# Fitting a nanobody to ribosomal protein uS9

The surface this nanobody covers on small ribosomal subunit protein uS9 is largely a face of β-strands. Leucine, isoleucine and tyrosine side chains lie across it, with basic residues and loops nearby.

Target sequence: MSEEQKLVISSARRKTARATCYIYAGKGRVFVNNVPIELIPIEMVRLKIMEPLLLAGNDIRSKIDAKIITYGGGIMGQADAARMALARALVKFTGSKELEKIYRAYDRTMLAGDPRQTESEKWMRYSARRWRQKSYR

Starting binder: EVQLVESGGGLVQAGGSLRLFCAASGFNVRDYDNAWLRQAPGKRREWVALIPTVGMIIYAKSVKDRFTISRDNAKNTVSLQMNSLKPEDTAIYFCAKVDVTEEYTPWSWGQGTQVTVSS

Every structure here is computed, and every effect rests on a model's assessment of the interface, not on a measurement. Each step edits the parent, meaning the best design so far. Numbering runs sequentially along each chain, without an antibody scheme.

## CDR3 and CDR2 on the strand face

Step 1. The binder's Thr105, in CDR3, rests against target Ile9 and hydrogen-bonds to its backbone. Does Thr105→Leu affect binding?

Result: It seems to: predicted binding weakens, and the parent stays. Leu105 finds no lasting contact, the binder shifts, and its residues 101 and 102 lose their backbone hydrogen bonds to target Ser11. Leucine may be too long for this spot.

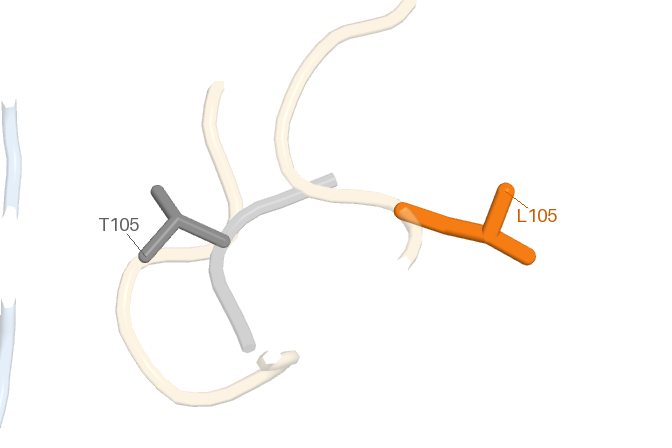
Thr105→Leu, with the old binder laid onto the new pose; old side chains are gray, new ones orange and target residues blue, though none is near enough to appear here. Each close-up shows one of several predicted models, with close polar atoms joined by dashes; the description keeps to bonds found in a majority of the models.

Step 2. In CDR2, Met56 lies against target Asn34 and Lys67, and Ile57 grazes that lysine; in CDR3, Val100 meets target Ile9. Is the binder improved by Met56→Glu/Ile57→Leu/Val100→Tyr?

Result: It appears not; predicted binding worsens greatly, and the edits are dropped. The model cannot place the binder reliably. A charge at 56 or a bulky ring at 100 could disturb the packing, but neither is tested alone.

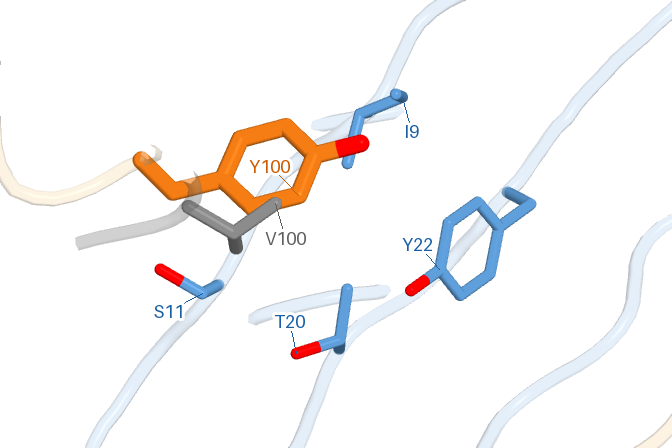
Val100→Tyr, overlaid on the parent's pose, with target Ile9, Ser11, Thr20 and Tyr22.

Step 3. Val98 in CDR3 only brushes target Ile9. Is the Val98→Tyr variant a stronger binder than the parent?

Result: No, it is predicted to be far weaker and is set aside. No dependable pose emerges. So light a contact hardly explains the loss, though a large ring might crowd the interface or reshape the loop.

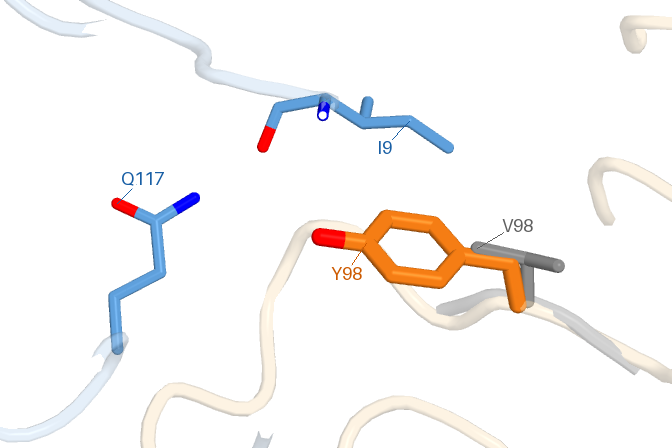
Val98→Tyr, overlaid on the parent's pose, with target Ile9 and Gln117.

Step 4. Leu50 in CDR2 sits against target Leu7 and Tyr22. In CDR3, Glu102 forms a salt bridge with target Arg13 and backbone hydrogen bonds to target Ser11 and Arg88, while Tyr104 skims target Arg116. Does Leu50→Trp/Glu102→Trp/Tyr104→Leu change binding?

Result: It seems to: modelled binding falls steeply, so the parent stands. The binder's position becomes uncertain. Crowding at 50 and loss of the charge at 102 are both plausible causes.

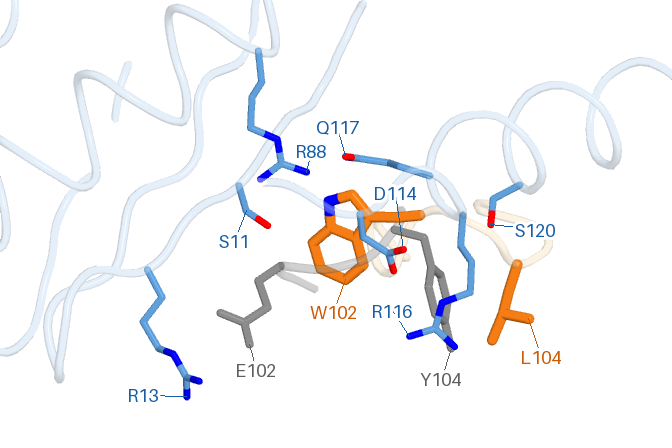
Glu102→Trp/Tyr104→Leu on the parent's pose, with target residues including Ser11, Arg13, Arg88 and Arg116.

## Around target Tyr22

Step 5. Asp33 in CDR1 hydrogen-bonds to target Tyr22. In CDR2, Met56 touches target Asn34 and Lys67, and Ile58 nestles among target Tyr22, Tyr24 and Lys67. Does Asp33→Leu/Met56→Trp/Ile58→Val improve the binder?

Result: It appears not; predicted binding is much worse, with no trustworthy pose, and nothing is kept. The edits remove a hydrogen-bonding group and resize two packing side chains, any of which could matter.

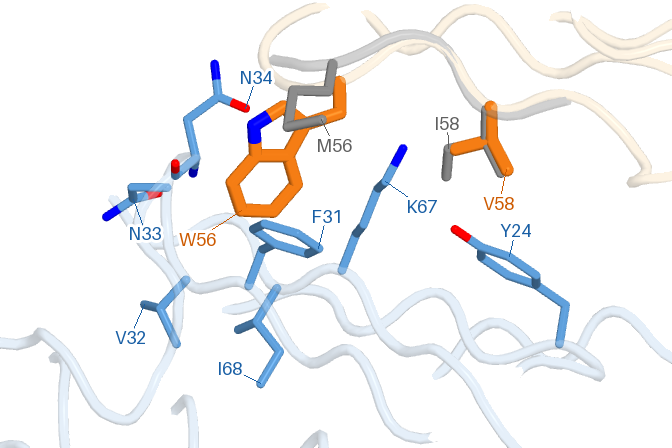
Met56→Trp/Ile58→Val on the parent's pose, with target residues including Tyr24, Asn34 and Lys67.

Step 6. The binder's Asp33 bonds to target Tyr22, its Met56 meets target Asn34 and Lys67, and its Val100 meets target Ile9. Is Asp33→Gly/Met56→Ile/Val100→Ile stronger than the parent?

Result: No, it is computed to be far weaker and is discarded. The model settles on no convincing arrangement. Glycine cannot supply aspartate's side-chain hydrogen bond and may loosen CDR1, but the blame could be shared.

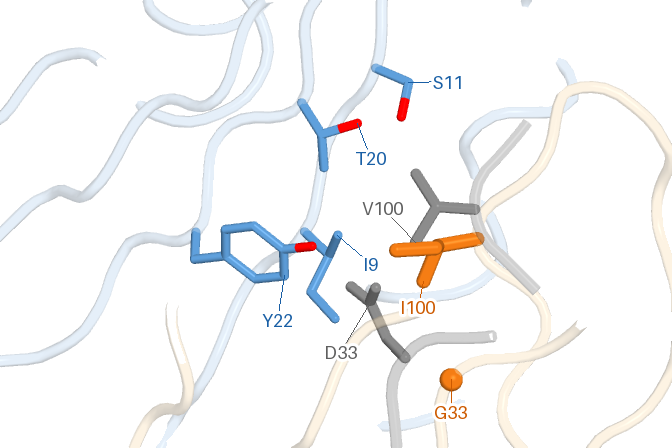
Val100→Ile/Asp33→Gly, with target Ile9, Ser11, Thr20 and Tyr22.

Step 7. The binder's Ile58 contacts target Tyr22, Tyr24 and Lys67. Does Ile58→Thr alone affect binding?

Result: It seems to: predicted binding weakens sharply, and isoleucine stays. The variant cannot be placed with confidence. Threonine is branched like isoleucine but smaller and polar, which suggests that the target's tyrosines need a substantial nonpolar partner.

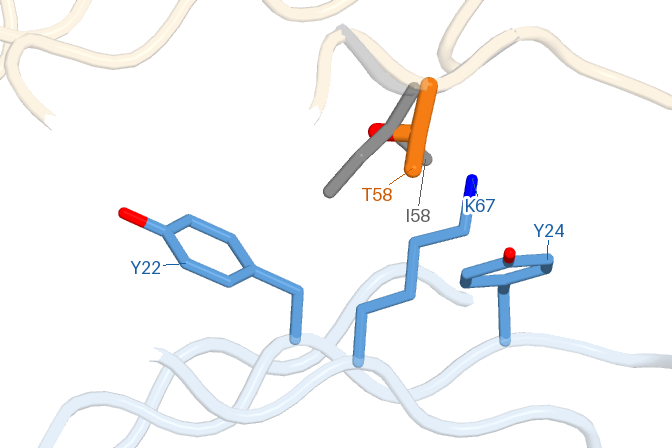
Ile58→Thr on the parent's pose, with target Tyr22, Tyr24 and Lys67.

Step 8. The binder's Ile58 occupies that same patch, its Thr101 makes a backbone hydrogen bond to target Ser11, and its Tyr104 just reaches target Arg116. Is the binder improved by Ile58→Thr/Thr101→Ser/Tyr104→Thr?

Result: It appears not; computed binding is far worse, the pose is unresolved, and the parent remains. Ile58→Thr causes a large loss by itself, so little can be inferred about its companions.

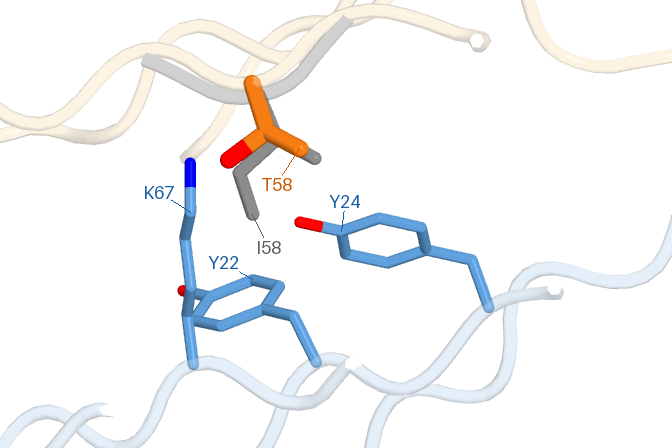
Ile58→Thr from the combined variant, laid onto the parent's pose beside target Tyr22, Tyr24 and Lys67.

## The far end of CDR3 and the CDR2 turn

Step 9. Pro106 in CDR3 has no consistent contact with the target. Is the Pro106→Glu variant stronger than the parent?

Result: Yes, it is predicted to be far stronger, and it becomes the parent. Glu106 forms a salt bridge with target Arg132 and leans on target Tyr126. The pose shifts, bringing binder Trp109 against target Trp131, while binder Glu102 loses its bond to target Arg88. An acid probably suits this arginine-rich tail of the target, and removing proline may also free the binder's backbone.

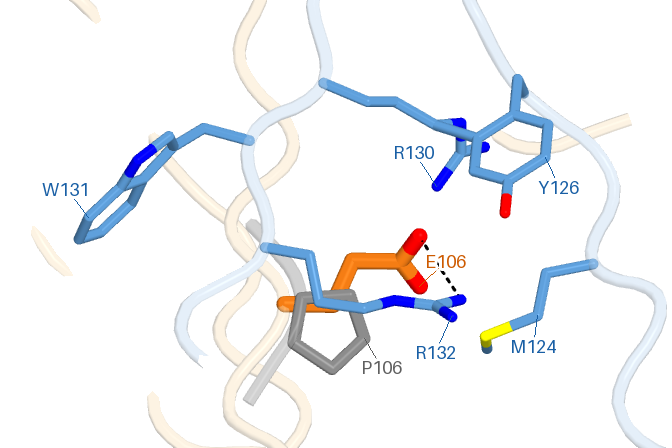
Pro106→Glu, with the old binder laid onto the new pose, near target Met124, Tyr126, Arg130, Trp131 and Arg132.

Step 10. In CDR2, Pro52 rests on target Tyr22 and Ile69, and Gly55 grazes the latter. The binder's Thr105 contacts target Ile9 as before and now also pairs backbone to backbone with target Gln133. Does Pro52→Asn/Gly55→Gln/Thr105→Val affect binding?

Result: It seems to: predicted binding improves, and all three edits carry forward. Val105 gives up the hydrogen bond to target Ile9 but keeps the packing and backbone pairing. Asn52 touches the target only lightly, and Gln55 has no steady partner. In the shifted pose, binder Met56 trades target Asn34 for Tyr22 and Ile69, and the backbone bonds to target Ser11 disappear. Better nonpolar packing may explain the gain, though no single edit can be credited.

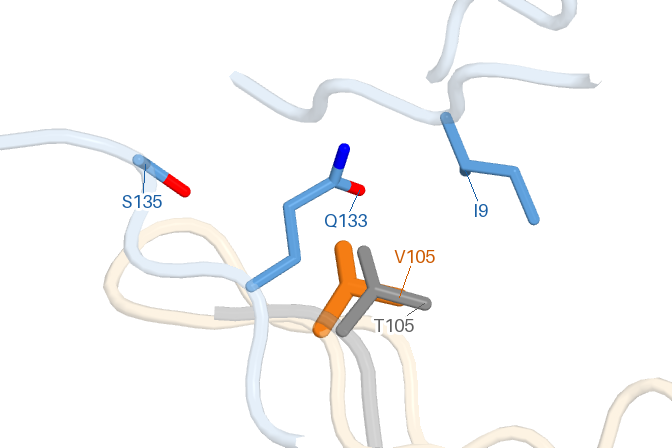
Thr105→Val, with target Ile9, Gln133 and Ser135.

Step 11. The binder's Asn52 brushes target Tyr22 and Ile69. Is the binder improved by Asn52→Tyr?

Result: It appears not; modelled binding worsens, so asparagine stays. Tyr52 does settle against target Ile69, and the contacts do not explain the decline.

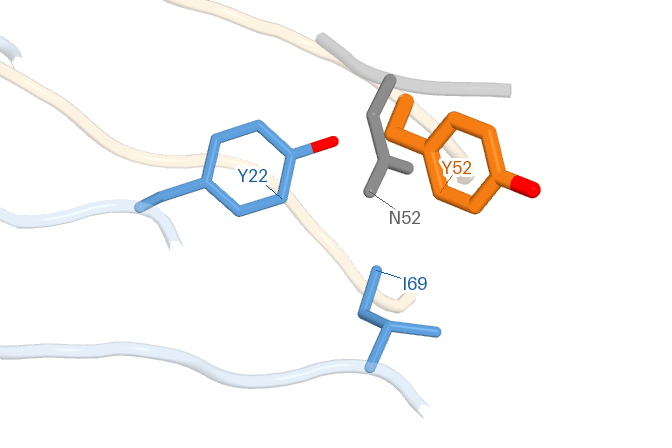
Asn52→Tyr, with target Tyr22 and Ile69.

## The nonpolar patch and its borders

Step 12. The binder's Ile58 now contacts target Leu7, Tyr22, Tyr24 and Lys67. In CDR3, Asp99 has no regular partner and Val100 meets target Ile9. Is Ile58→Leu/Asp99→Glu/Val100→Ile stronger than the parent?

Result: No, it is predicted to be about equivalent, and the parent is retained. Leu58 keeps only the two tyrosines, Glu99 stays unengaged, and binder Trp47 loses target Tyr24. Ile100 adds contact with target Thr20 and Tyr22. These changes may offset one another, or each may matter little.

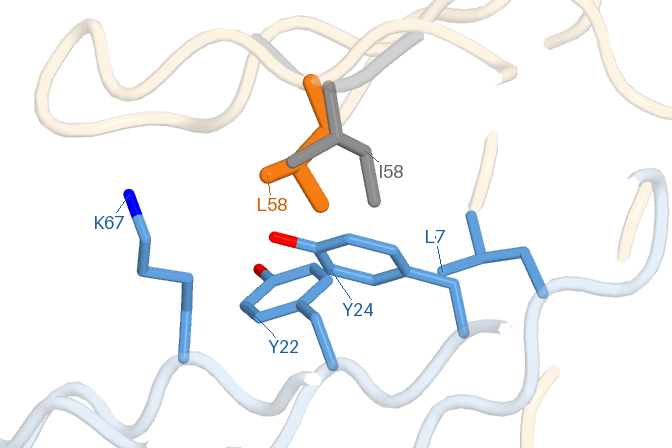
Ile58→Leu from the combined variant, with target Leu7, Tyr22, Tyr24 and Lys67.

Step 13. Lys97, at the start of CDR3, makes no lasting target contact. Does Lys97→Ile affect binding?

Result: It doesn't appear to; predicted binding is about the same, and the edit is left behind. As the pose shifts, Ile97 and binder Tyr32 reach target Trp131, but binder Trp109 leaves it. The target's ring seems to exchange partners without net benefit.

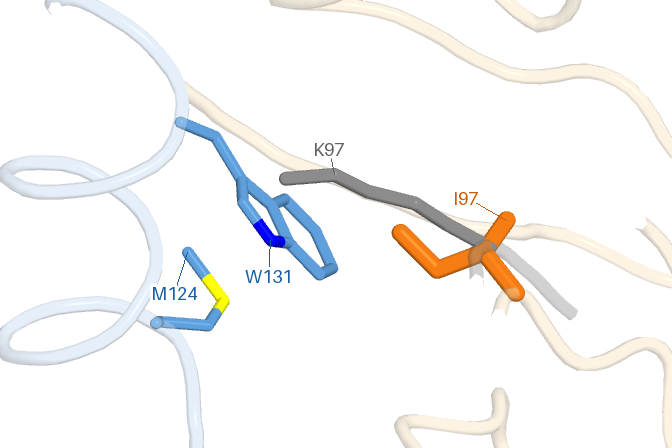
Lys97→Ile, with target Met124 and Trp131.

Step 14. The binder's Leu50 lies against target Leu7 and Tyr22, and its Met56 against target Tyr22, Lys67 and Ile69. Its Glu106 now forms salt bridges with target Arg130 and Arg132. Does Leu50→Ile/Met56→Ile/Glu106→Tyr improve the binder?

Result: It appears not; computed binding worsens, and the parent stands. Ile50 only skims target Ile9 and Tyr22, Ile56 keeps just target Ile69, and Tyr106 rests on target Arg132 without a salt bridge. Lost charge pairing and thinner packing probably outweigh gains elsewhere, such as binder Tyr104 meeting target Lys134.

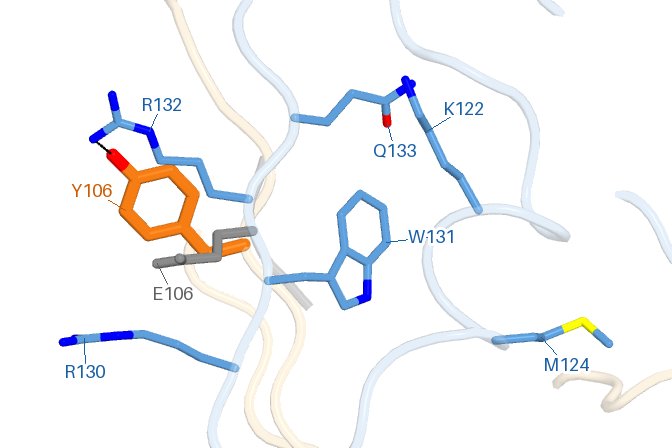
Glu106→Tyr, with target residues including Arg130, Trp131 and Arg132.

Step 15. The binder's Ile58 touches target Leu7, Tyr22, Tyr24 and Lys67. Is Ile58→Leu alone stronger than the parent?

Result: No, the two are roughly equivalent in predicted binding, and isoleucine stays. Leu58 holds only the tyrosines, and binder Trp107 loses target Leu7. Set beside the threonine variant, this suggests that nonpolar bulk matters more here than exact branching.

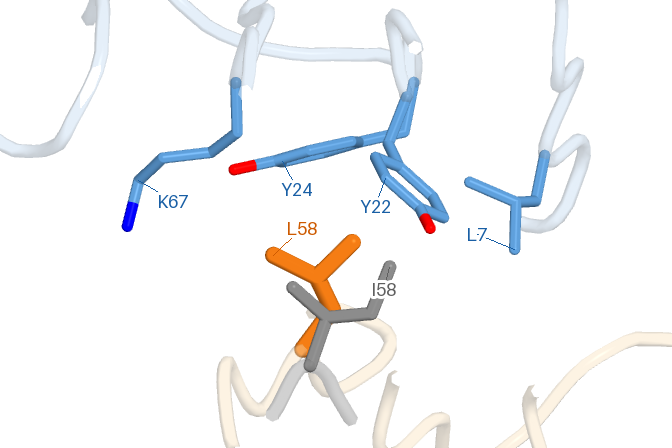
Ile58→Leu, with target Leu7, Tyr22, Tyr24 and Lys67.

Step 16. The binder's Asp99 has no stable partner on the target. Does Asp99→Glu alone affect binding?

Result: It doesn't appear to; modelled binding holds level, and the parent is unchanged. Glu99 is equally unengaged, so lengthening the side chain while keeping its charge probably alters little.

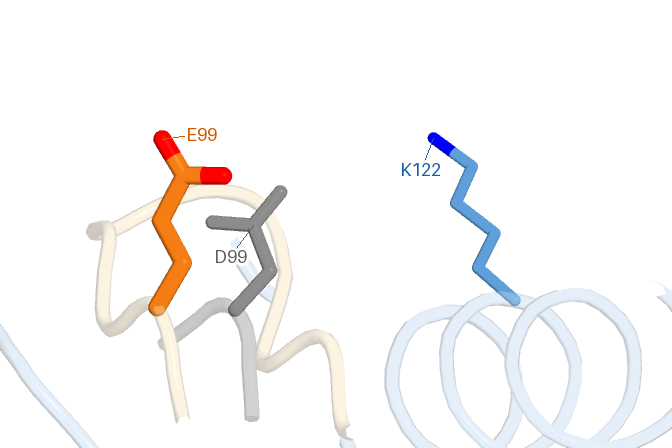
Asp99→Glu, with target Lys122.

Step 17. The binder's Val100 rests against target Ile9. Is the binder improved by Val100→Ile alone?

Result: It appears not; predicted binding hardly changes, and valine stays. Ile100 keeps target Ile9 and extends to target Thr20 and Tyr22. There seems to be room for the extra carbon but little reward for it.

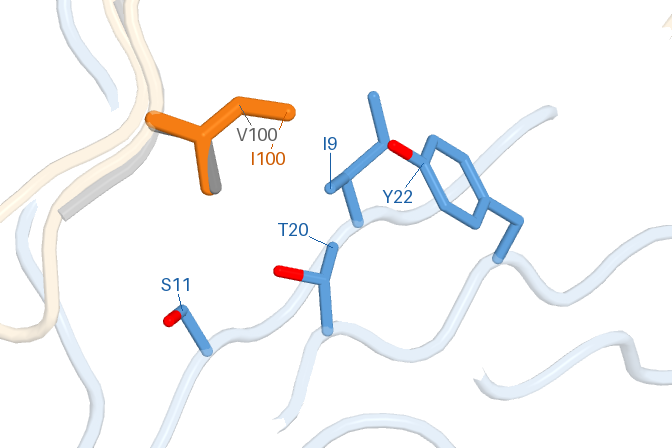
Val100→Ile, with target Ile9, Ser11, Thr20 and Tyr22.

## The whole interface

The best design overall comes from step 10. It carries Pro52→Asn/Gly55→Gln/Thr105→Val/Pro106→Glu, has a confidently modelled interface, and is predicted to bind far better than the start.

Final binder: EVQLVESGGGLVQAGGSLRLFCAASGFNVRDYDNAWLRQAPGKRREWVALINTVQMIIYAKSVKDRFTISRDNAKNTVSLQMNSLKPEDTAIYFCAKVDVTEEYVEWSWGQGTQVTVSS

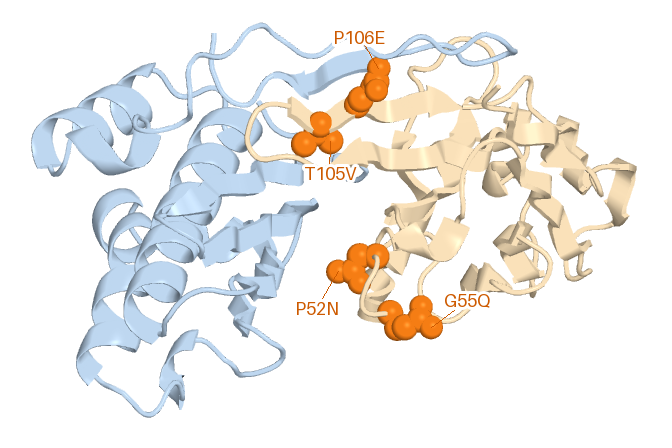
The final complex, with the target pale blue, the binder pale orange and the side chains that differ from the start as orange spheres.

On the strand face, the predictions favor nonpolar cover for target Leu7, Ile9, Tyr22, Tyr24 and Ile69, supplied by binder Trp47, Leu50, Met56, Ile58, Val100 and Val105. Binder position 58 accepts isoleucine or leucine, 100 accepts valine or isoleucine, and 105 seems to prefer a compact side chain. Binder Asp33 adds a hydrogen bond to target Tyr22, though its contribution is never isolated.

Along the target's basic tail, the predictions favor glutamate at binder position 106, facing target Arg130 and Arg132; this is the only single edit with a large gain. Around it, binder residues 103, 105, 107 and 109 pair backbone to backbone with target Ser135, Gln133, Trp131 and Arg129, respectively, and binder Trp107 and Trp109 lie against target Trp131.

The predictions argue against giving the binder threonine at 58, tyrosine at 52 or 98, or leucine at 105. Replacements at 33, 50, 56, 102 and 104 fare poorly too, but are tested only in combinations. Extra contact alone does not reliably help: the favored binder keeps well-sized nonpolar side chains on the strands and offers an acid to the tail's arginines.